A binder for this site has to cover exposed methionine and leucine side chains while also accommodating the lysines, histidines and other polar groups around them. The target is an Hpt domain-containing protein from Lentihominibacter, and the binder is a helical minibinder of 94 residues. All the structures and binding outcomes here come from computation, not measurement.

Target sequence: MEYIWSEPNAEQNASTSICDVDQGIRNMGNNPDLFRKHFNKFKENSGKIVRELDKHISNSDYSNASILCHSIKGLSGMLGLTTLHLHMKDAEYFFHELAQQLEHAPDALIHAHKHVQKITHQLVIDLGQVCETEF

Starting binder: SDIKELIELMEKALKQLIELQKKAPNTKIGKEIKQMIDKLEAFIDALKGEEENEEEIEDMREMAKDIARIIRAILRSPLFKKMIKQQAEEEEKQ

Backbone model:
Amino acid sequence: MEYIWSEPNAEQNASTSICDVDQGIRNMGNNPDLFRKHFNKFKENSGKIVRELDKHISNSDYSNASILCHSIKGLSGMLGLTTLHLHMKDAEYFFHELAQQLEHAPDALIHAHKHVQKITHQLVIDLGQVCETEF
Amino acid sequence: SDIKELIELMEKALKQLIELQKKAPNTKIGKEIKQMIDKLEAFIDALKGEEENEEEIEDMREMAKDIARIIRAILRSPLFKKMIKQQAEEEEKQ
């Protein structure tokens, strides 16, 4: 199917506290149905995302935790989920640095433990808000 | 691979979109394209990382396919190019 770009709509959609809806629709070529399709698929994936991050943390696999955060950063950015995007950008950086530190200093986790828990808790809050959002 | 070909297509399309945005960077539409470009750069980087992800995040490939089609439609749109040119000309008059 060929997509045809439409002129930006001057009428603004209501943004939520977690989502700049107009930016999300603009990123989808001003196609509200396409935005809703991908937003709803992201909602459907939310539980799996949390379980995968918990799995990587349980395995002390902070390299893969960083890769997962990188993927969520990309998806959330396209969907206008600005808060989640910024949180995943910071989490991606933190897990990447932690993974490198643990190669040389295995006790680095003692100092990182609280921040790892904070990241996980914040992700659950962010995704909970996504799941409660309807368009 | 399928995903590598998609990434190459998206990177090529993104380069062309960046060049188009530079023609009217200070206009309303140019600023909106810039925000889209920034998000697309992050998304393409995430897509490159998917081969390293132990479990593929569903929708990453489907969104990439939809976005690639959208970028192509933008680049081929004579209306879009006309709007950018008109906005740039109006900005120069002020």

The binder's second and third helices form most of the interface. Its Leu40, Phe43, Met63 and Ile67 gather around target Met78, while its Glu62 and Asp66 pair with target Lys37.

The first candidate combines p.Gln35Met, p.Ala42Leu and p.Glu58Gln, and shows poorer predicted binding. All three binder positions start at the fringe of the interface. Met35 settles against target Gln23, but Leu42 only grazes target His85, and binder Leu40 lets go of target Met78. The added hydrophobic surface seems to find little to cover.

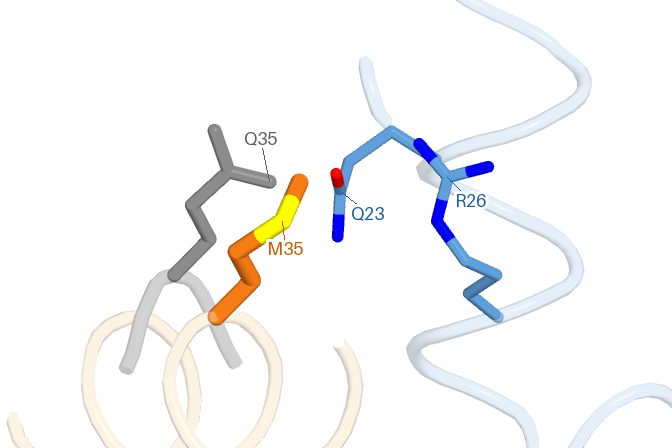
The p.Gln35Met substitution beside target Gln23 and Arg26, with the old side chain gray, the new one orange and target residues blue. Dashes in these pictures mark polar contacts in a single prediction; some don't hold up in repeat predictions, and the text doesn't count them.

Computationally, the binder carrying p.Glu32Arg, p.Glu52Lys and p.Glu54Asp compares unfavorably with the running best, still the starting design. Binder Arg32 brings a positive charge up to target Arg26, and the shorter Asp54 loses the glutamate's links to target Lys55 and Asn64. Either could contribute, and the binder shifts on the target.

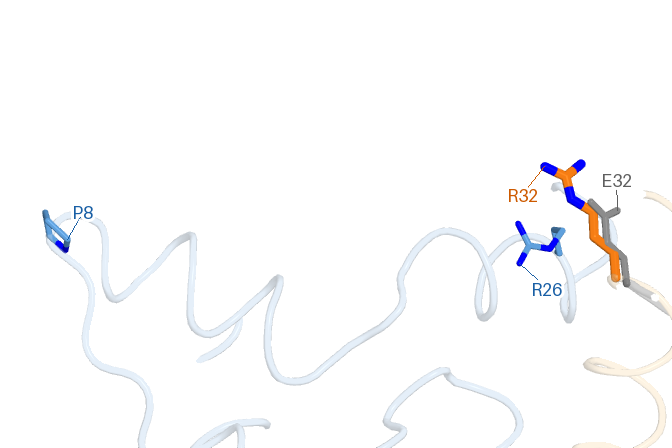
The p.Glu32Arg substitution with target Pro8 and Arg26.

Together, p.Glu32Gln, p.Glu62Arg and p.Asp66Ala sharply decrease predicted affinity. No reliable pose emerges, so only the old contacts can guide us. Both binder carboxylates that paired with target Lys37 are gone, one replaced by a cation, and Ala66 cannot make the aspartate's hydrogen bonds to target Tyr3 and His38.

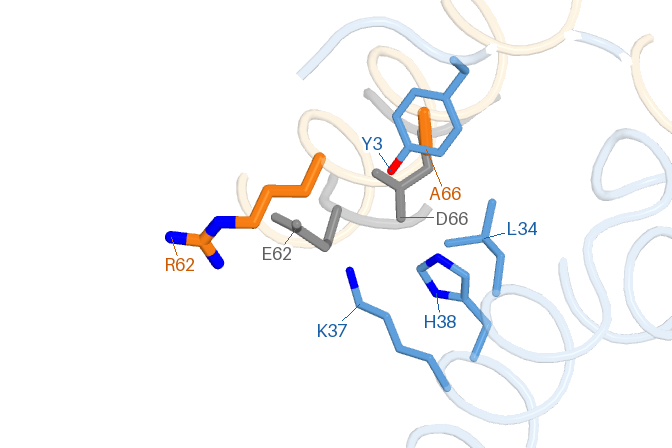
The p.Asp66Ala and p.Glu62Arg substitutions, laid onto the earlier design's pose, with target Tyr3, Leu34, Lys37 and His38.

The p.Asn53Asp variant shows weaker modelled binding. In the binder's loop between the second and third helices, Asn53 lies against target Ile67 and hydrogen-bonds to target Ser71. Aspartate keeps neither contact, perhaps because a charge is harder to take out of water than an amide.

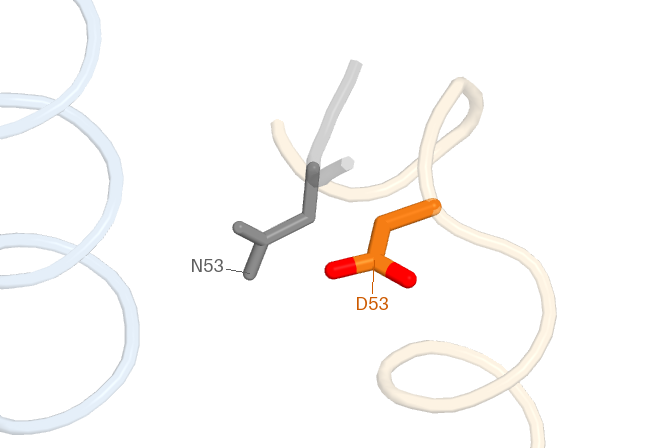
The p.Asn53Asp substitution, with the old binder laid onto the new pose and no target residue near enough to draw.

With p.Glu52Phe, the binder is computed to fare far worse than the running best. This loop glutamate hardly meets the target, whereas the phenyl ring reaches target Leu68. The pose moves, however, and binder Ala46 and Glu50 lose contacts with target His70 and Ser71. The new packing apparently comes at the expense of the existing fit.

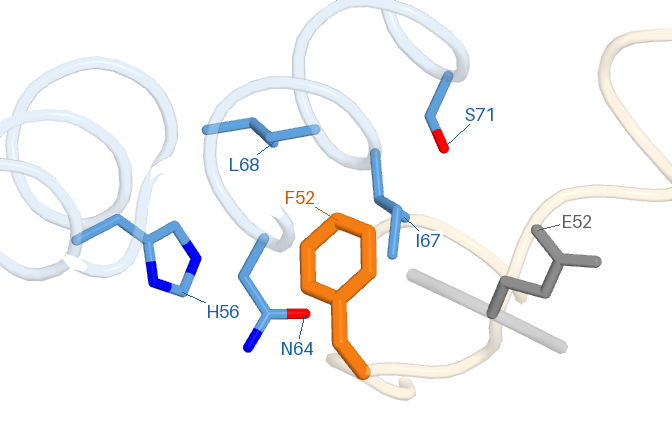
The p.Glu52Phe substitution, with the old binder laid onto the new pose, near target His56, Asn64, Ile67, Leu68 and Ser71.

Introducing p.Phe43Asn, p.Ile74Phe and p.Phe80Met greatly lowers predicted affinity. Binder Phe43 covered target Met78, which the small, polar asparagine scarcely reaches. Binder positions 74 and 80 both lose target Trp5, and the pose shifts. Two hydrophobic patches suffer at once, so I cannot apportion the damage.

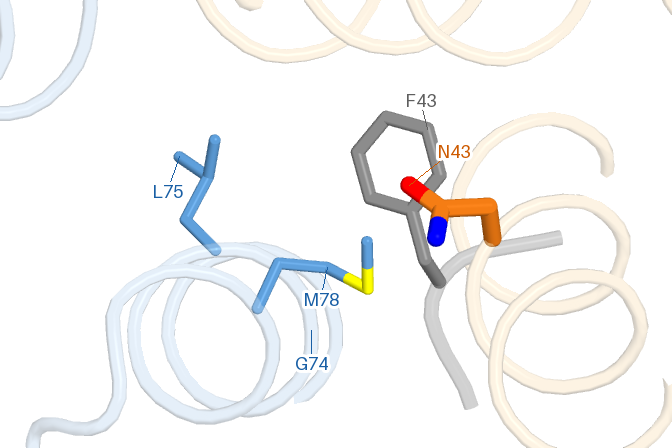
The p.Phe43Asn substitution with target Gly74, Leu75 and Met78.

The variant with p.Ala46His, p.Glu50His, p.Met63Tyr and p.Ile67Asn shows much poorer predicted binding, and its placement is too uncertain to interpret. Binder Met63 had nestled among target Met28, His38, Leu75, Met78 and Leu79, where a rigid tyrosine may not fit. Asn67 also makes a neighbor of target Met78 polar, while the histidines replace residues that held target His70 and Ser71.

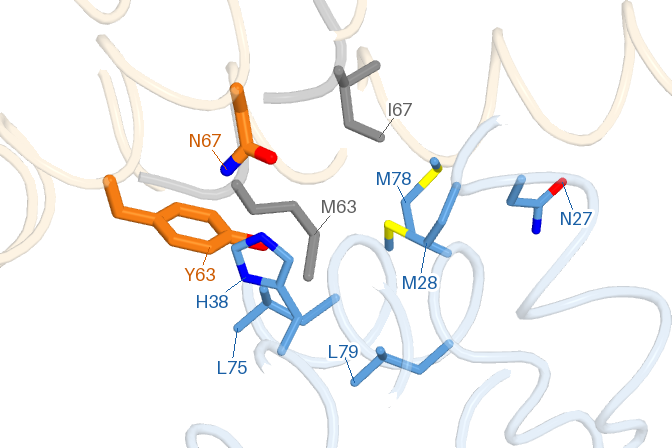
The p.Met63Tyr and p.Ile67Asn substitutions, laid onto the earlier design's pose, with target Asn27, Met28, His38, Leu75, Met78 and Leu79.

Computationally, the binder carrying p.Glu32Gln, p.Ala42Asp and p.Asp59Leu compares favorably with the running best, and takes its place. Binder Leu59 gives up a hydrogen bond to target His38 but packs against target Lys41, Asn45 and Leu75, plausibly extending the hydrophobic center. Asp42 gains a hydrogen bond to target His85, and Gln32 stays on target Arg26. All three substitutions carry forward, with their separate contributions unknown.

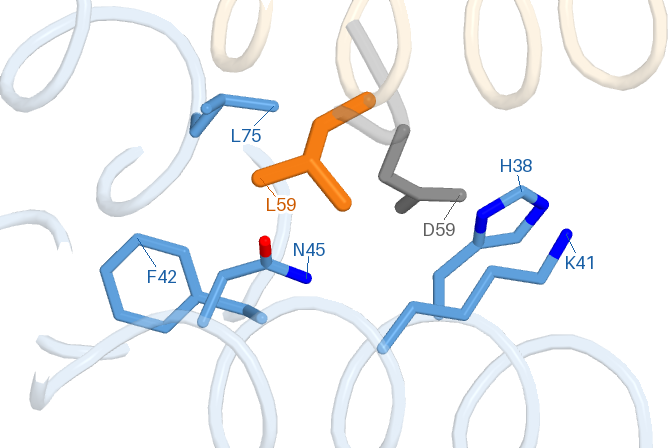
The p.Asp59Leu substitution with target His38, Lys41, Phe42, Asn45 and Leu75.

Within the binder's fourth helix, p.Phe80Tyr leaves predicted affinity about the same, and is not kept. The tyrosine loses the phenylalanine's contact with target Trp5, while binder Ile29 and Gln32 pick up target Glu7 and Pro8. This target loop seems able to trade one set of contacts for another.

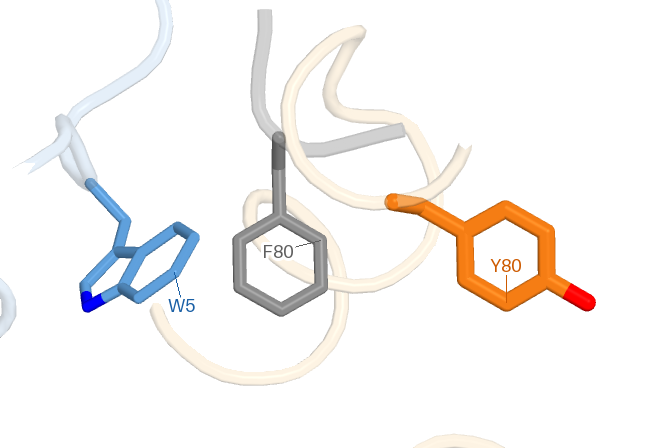
The p.Phe80Tyr substitution with target Trp5.

The candidate with p.Phe43Thr, p.Gly49Phe, p.Glu55Tyr and p.Arg76Lys shows poorer modelled binding. The binder's new aromatic rings both find target Ile67, but in a displaced pose. Its salt bridges to target Lys48 and Glu2 disappear, and Thr43 is barely within reach of target Met78. Gains at the edge again appear not to repay losses at the center.

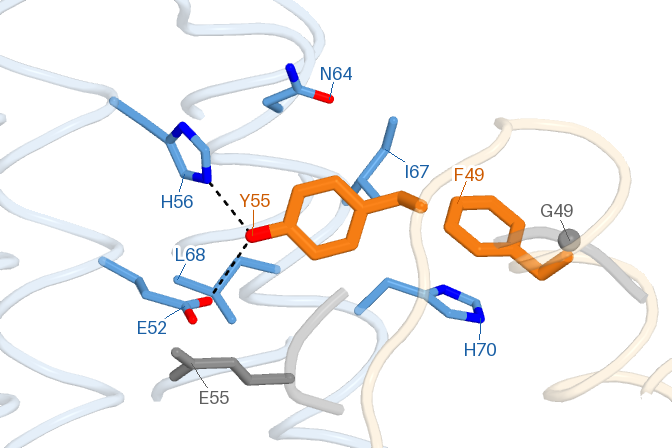
The p.Glu55Tyr and p.Gly49Phe substitutions, with the old binder laid onto the new pose, near target Glu52, His56, Asn64, Ile67, Leu68 and His70.

Carrying p.Ala46Asp, p.Glu52Asp and p.Ser77Leu, the binder is predicted to fall far below the running best. Locally things look attractive: binder Asp46 forms a salt bridge with target Lys73, and Leu77 meets target Tyr3. But binder Lys39, Asp42 and Asp45 lose contacts with target Gly77, His85 and His70, respectively. A larger residue at 46 may unseat the second helix, though this candidate does not isolate it.

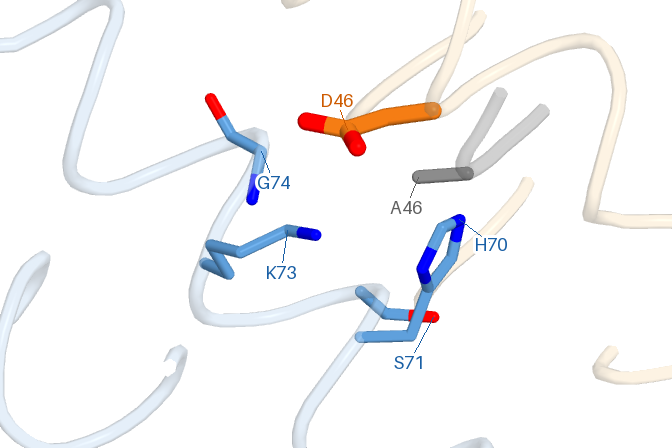
The p.Ala46Asp substitution with target His70, Ser71, Lys73 and Gly74.

The p.Glu52Arg substitution does not appreciably alter predicted affinity, and is left behind. Neither side chain holds the target steadily, so reversing this binder charge probably matters little. Nearby hydrogen bonds to target His70 and Ser71 drop out without an evident cost.

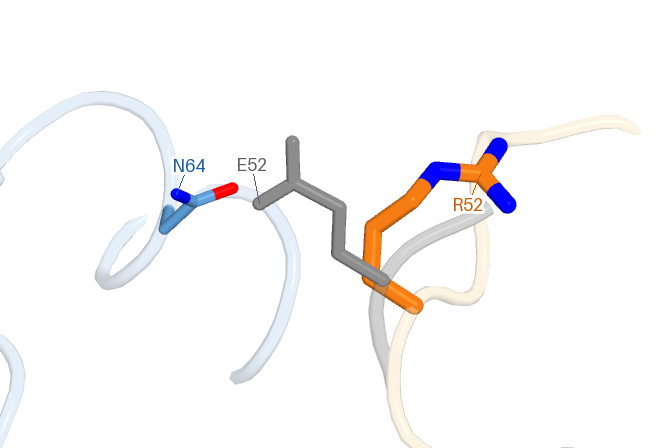
The p.Glu52Arg substitution with target Asn64.

The variant combining p.Lys39Ala, p.Met60Leu, p.Glu62Asp and p.Arg69Lys shows essentially unchanged predicted binding, so the running best stands. Binder Leu60 still touches target Leu75, Asp62 keeps the salt bridge now made with target Lys41, and Lys69 stays on target Tyr3. Ala39 exchanges target Gly77 for Met78. Largely preserving the chemistry seems to preserve the result.

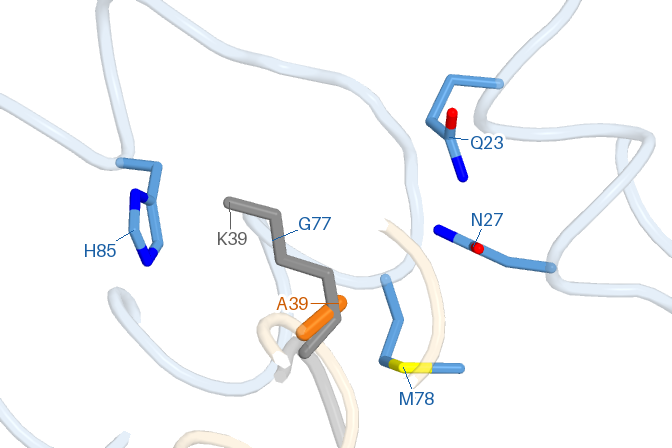
The p.Lys39Ala substitution with target Gln23, Asn27, Gly77, Met78 and His85.

Computationally, the p.Glu52Lys binder is comparable to the running best, which stays. The lysine only brushes target Ser71. Binder position 52 thus accepts either charge, suggesting that the earlier loss in a candidate containing this substitution came from its companions.

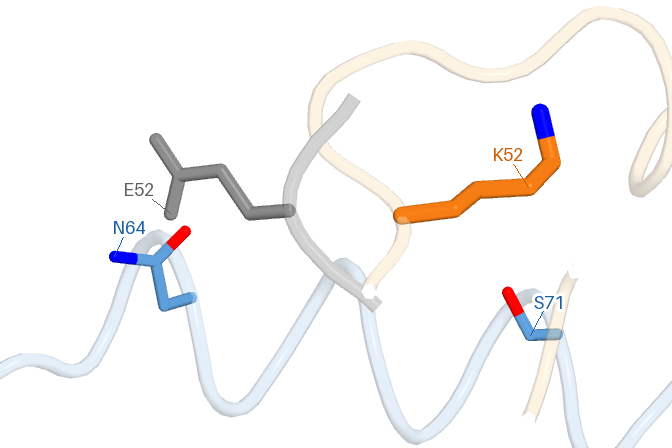
The p.Glu52Lys substitution with target Asn64 and Ser71.

Within the second helix, p.Phe43Pro causes a large drop in predicted affinity. Proline still touches target Met78 but loses target Gly74, and binder Lys39, Leu40 and Asp42 all shed contacts. Like asparagine and threonine, it lacks the ring's broad hydrophobic surface, and it may also distort the helix.

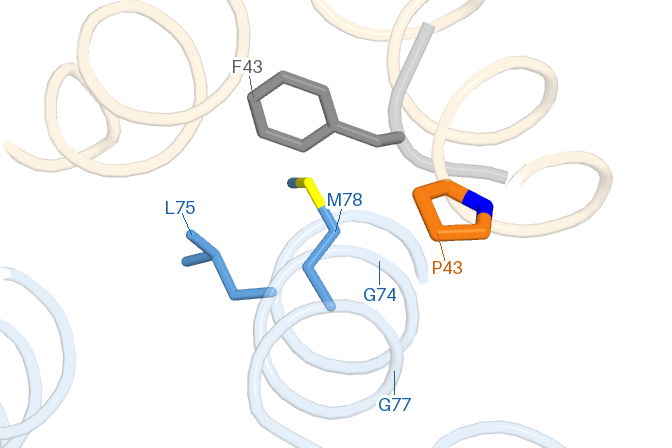
The p.Phe43Pro substitution with target Gly74, Leu75, Gly77 and Met78.

The p.Ile70Gly variant shows better predicted binding and becomes the running best. That is surprising, since binder Ile70 packed against target Tyr3, Met28 and Leu34, and glycine generally destabilizes helices. With the side chain gone, however, binder Ile74 reaches target Gly29, Met36 reaches target Trp5, and Lys39 reaches target His85. I infer that removing the bulk lets the surfaces settle together differently.

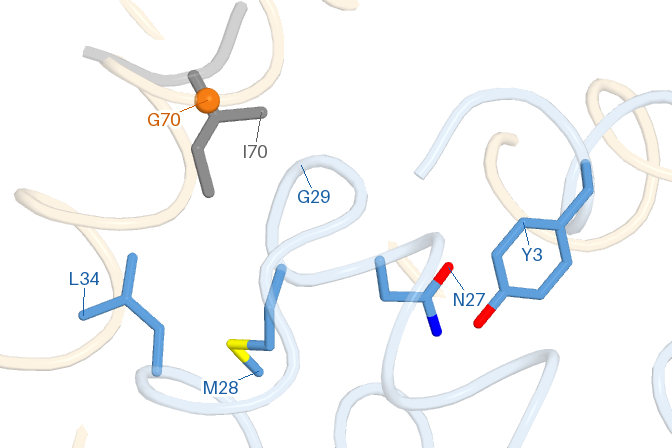
The p.Ile70Gly substitution with target Tyr3, Asn27, Met28, Gly29 and Leu34.

The binder carrying p.Leu9Gln, p.Met36Leu, p.Glu56Ile and p.Ile57Leu is computed to outperform the running best, and all four substitutions are kept. Binder Leu36 retains target Trp5 and Asn27, while positions 9 and 57 make no lasting contact. Ile56 removes a charge beside target Leu68, though it touches that region only lightly. Binder Gln32 and Gln87 gain hydrogen bonds to target Ser6, but the contacts do not single out a cause.

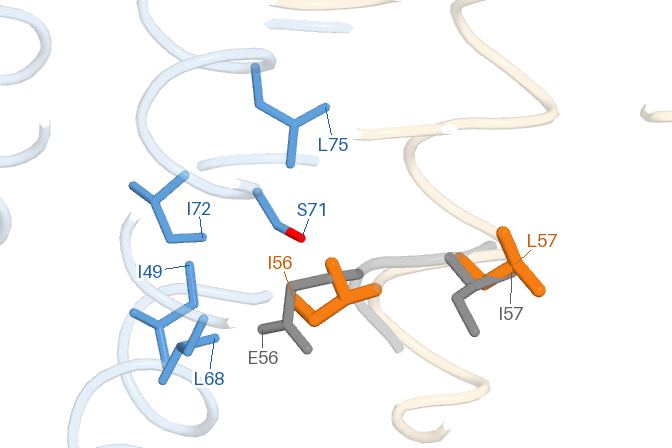
The p.Glu56Ile and p.Ile57Leu substitutions with target Ile49, Leu68, Ser71, Ile72 and Leu75.

Together, p.Ile33Ala, p.Glu62Asn, p.Ile71Phe and p.Phe80Leu decrease predicted affinity. Binder Ala33 largely withdraws from target Trp5, and neutral Asn62 forfeits the salt bridge to target Lys41 that aspartate had preserved. Leu80 stays on target Trp5 and Phe71 gains target Asn27 and Gly29, apparently without making up the difference.

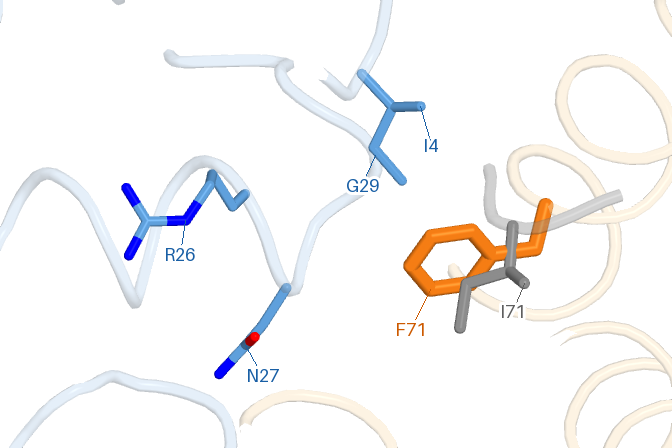
The p.Ile71Phe substitution with target Ile4, Arg26, Asn27 and Gly29.

The p.Ala46Leu variant shows poorer modelled binding. Leucine spreads across target His70, Ser71 and Gly74, but the binder's backbone hydrogen bond to His70 goes, as do the contacts of binder Lys39 and Asp42 with target His85. Taken with the histidine and aspartate candidates, this suggests that the helices approach too closely here for a larger side chain.

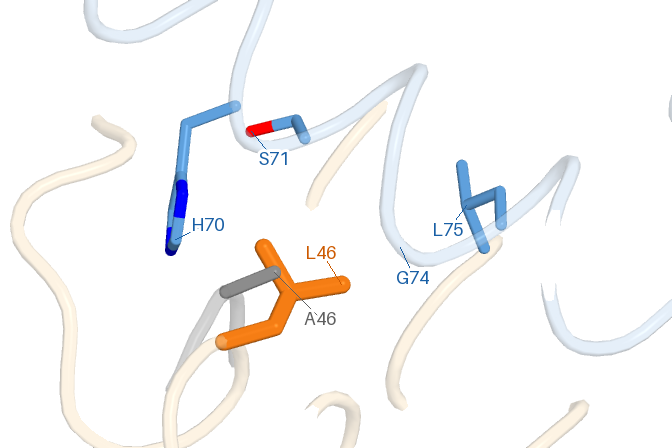
The p.Ala46Leu substitution with target His70, Ser71, Gly74 and Leu75.

The best design overall carries p.Leu9Gln, p.Glu32Gln, p.Met36Leu, p.Ala42Asp, p.Glu56Ile, p.Ile57Leu, p.Asp59Leu and p.Ile70Gly. It is predicted to bind far better than the start, with a confidently modelled interface.

Final binder: SDIKELIEQMEKALKQLIELQKKAPNTKIGKQIKQLIDKLEDFIDALKGEEENEEILELMREMAKDIARGIRAILRSPLFKKMIKQQAEEEEKQ

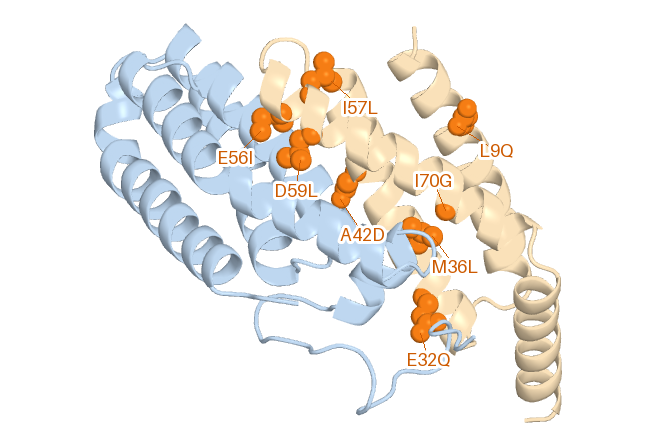
The whole final complex, with the target pale blue, the binder pale orange and side chains that differ from the start as orange spheres.

For this target, the predictions favor a hydrophobic center over its Met28, Leu75 and Met78, supplied by binder Leu40, Phe43, Leu59, Met60, Met63 and Ile67, with further nonpolar cover for target Trp5 from binder Ile29, Ile33 and Leu36. Around that center, they favor binder carboxylates at 55, 62 and 66 facing target Lys48, Lys41 and Lys37, and a hydrogen-bond partner at 42 for target His85, although these preferences come from combined substitutions. Single substitutions support phenylalanine at binder position 43, alanine at 46 and glycine at 70, while 52 tolerates either charge. The predictions argue against shrinking binder Phe43, putting aspartate at 53, crowding 46, or adding aromatic bulk around the binder's central loop, where new contacts come with a displaced pose.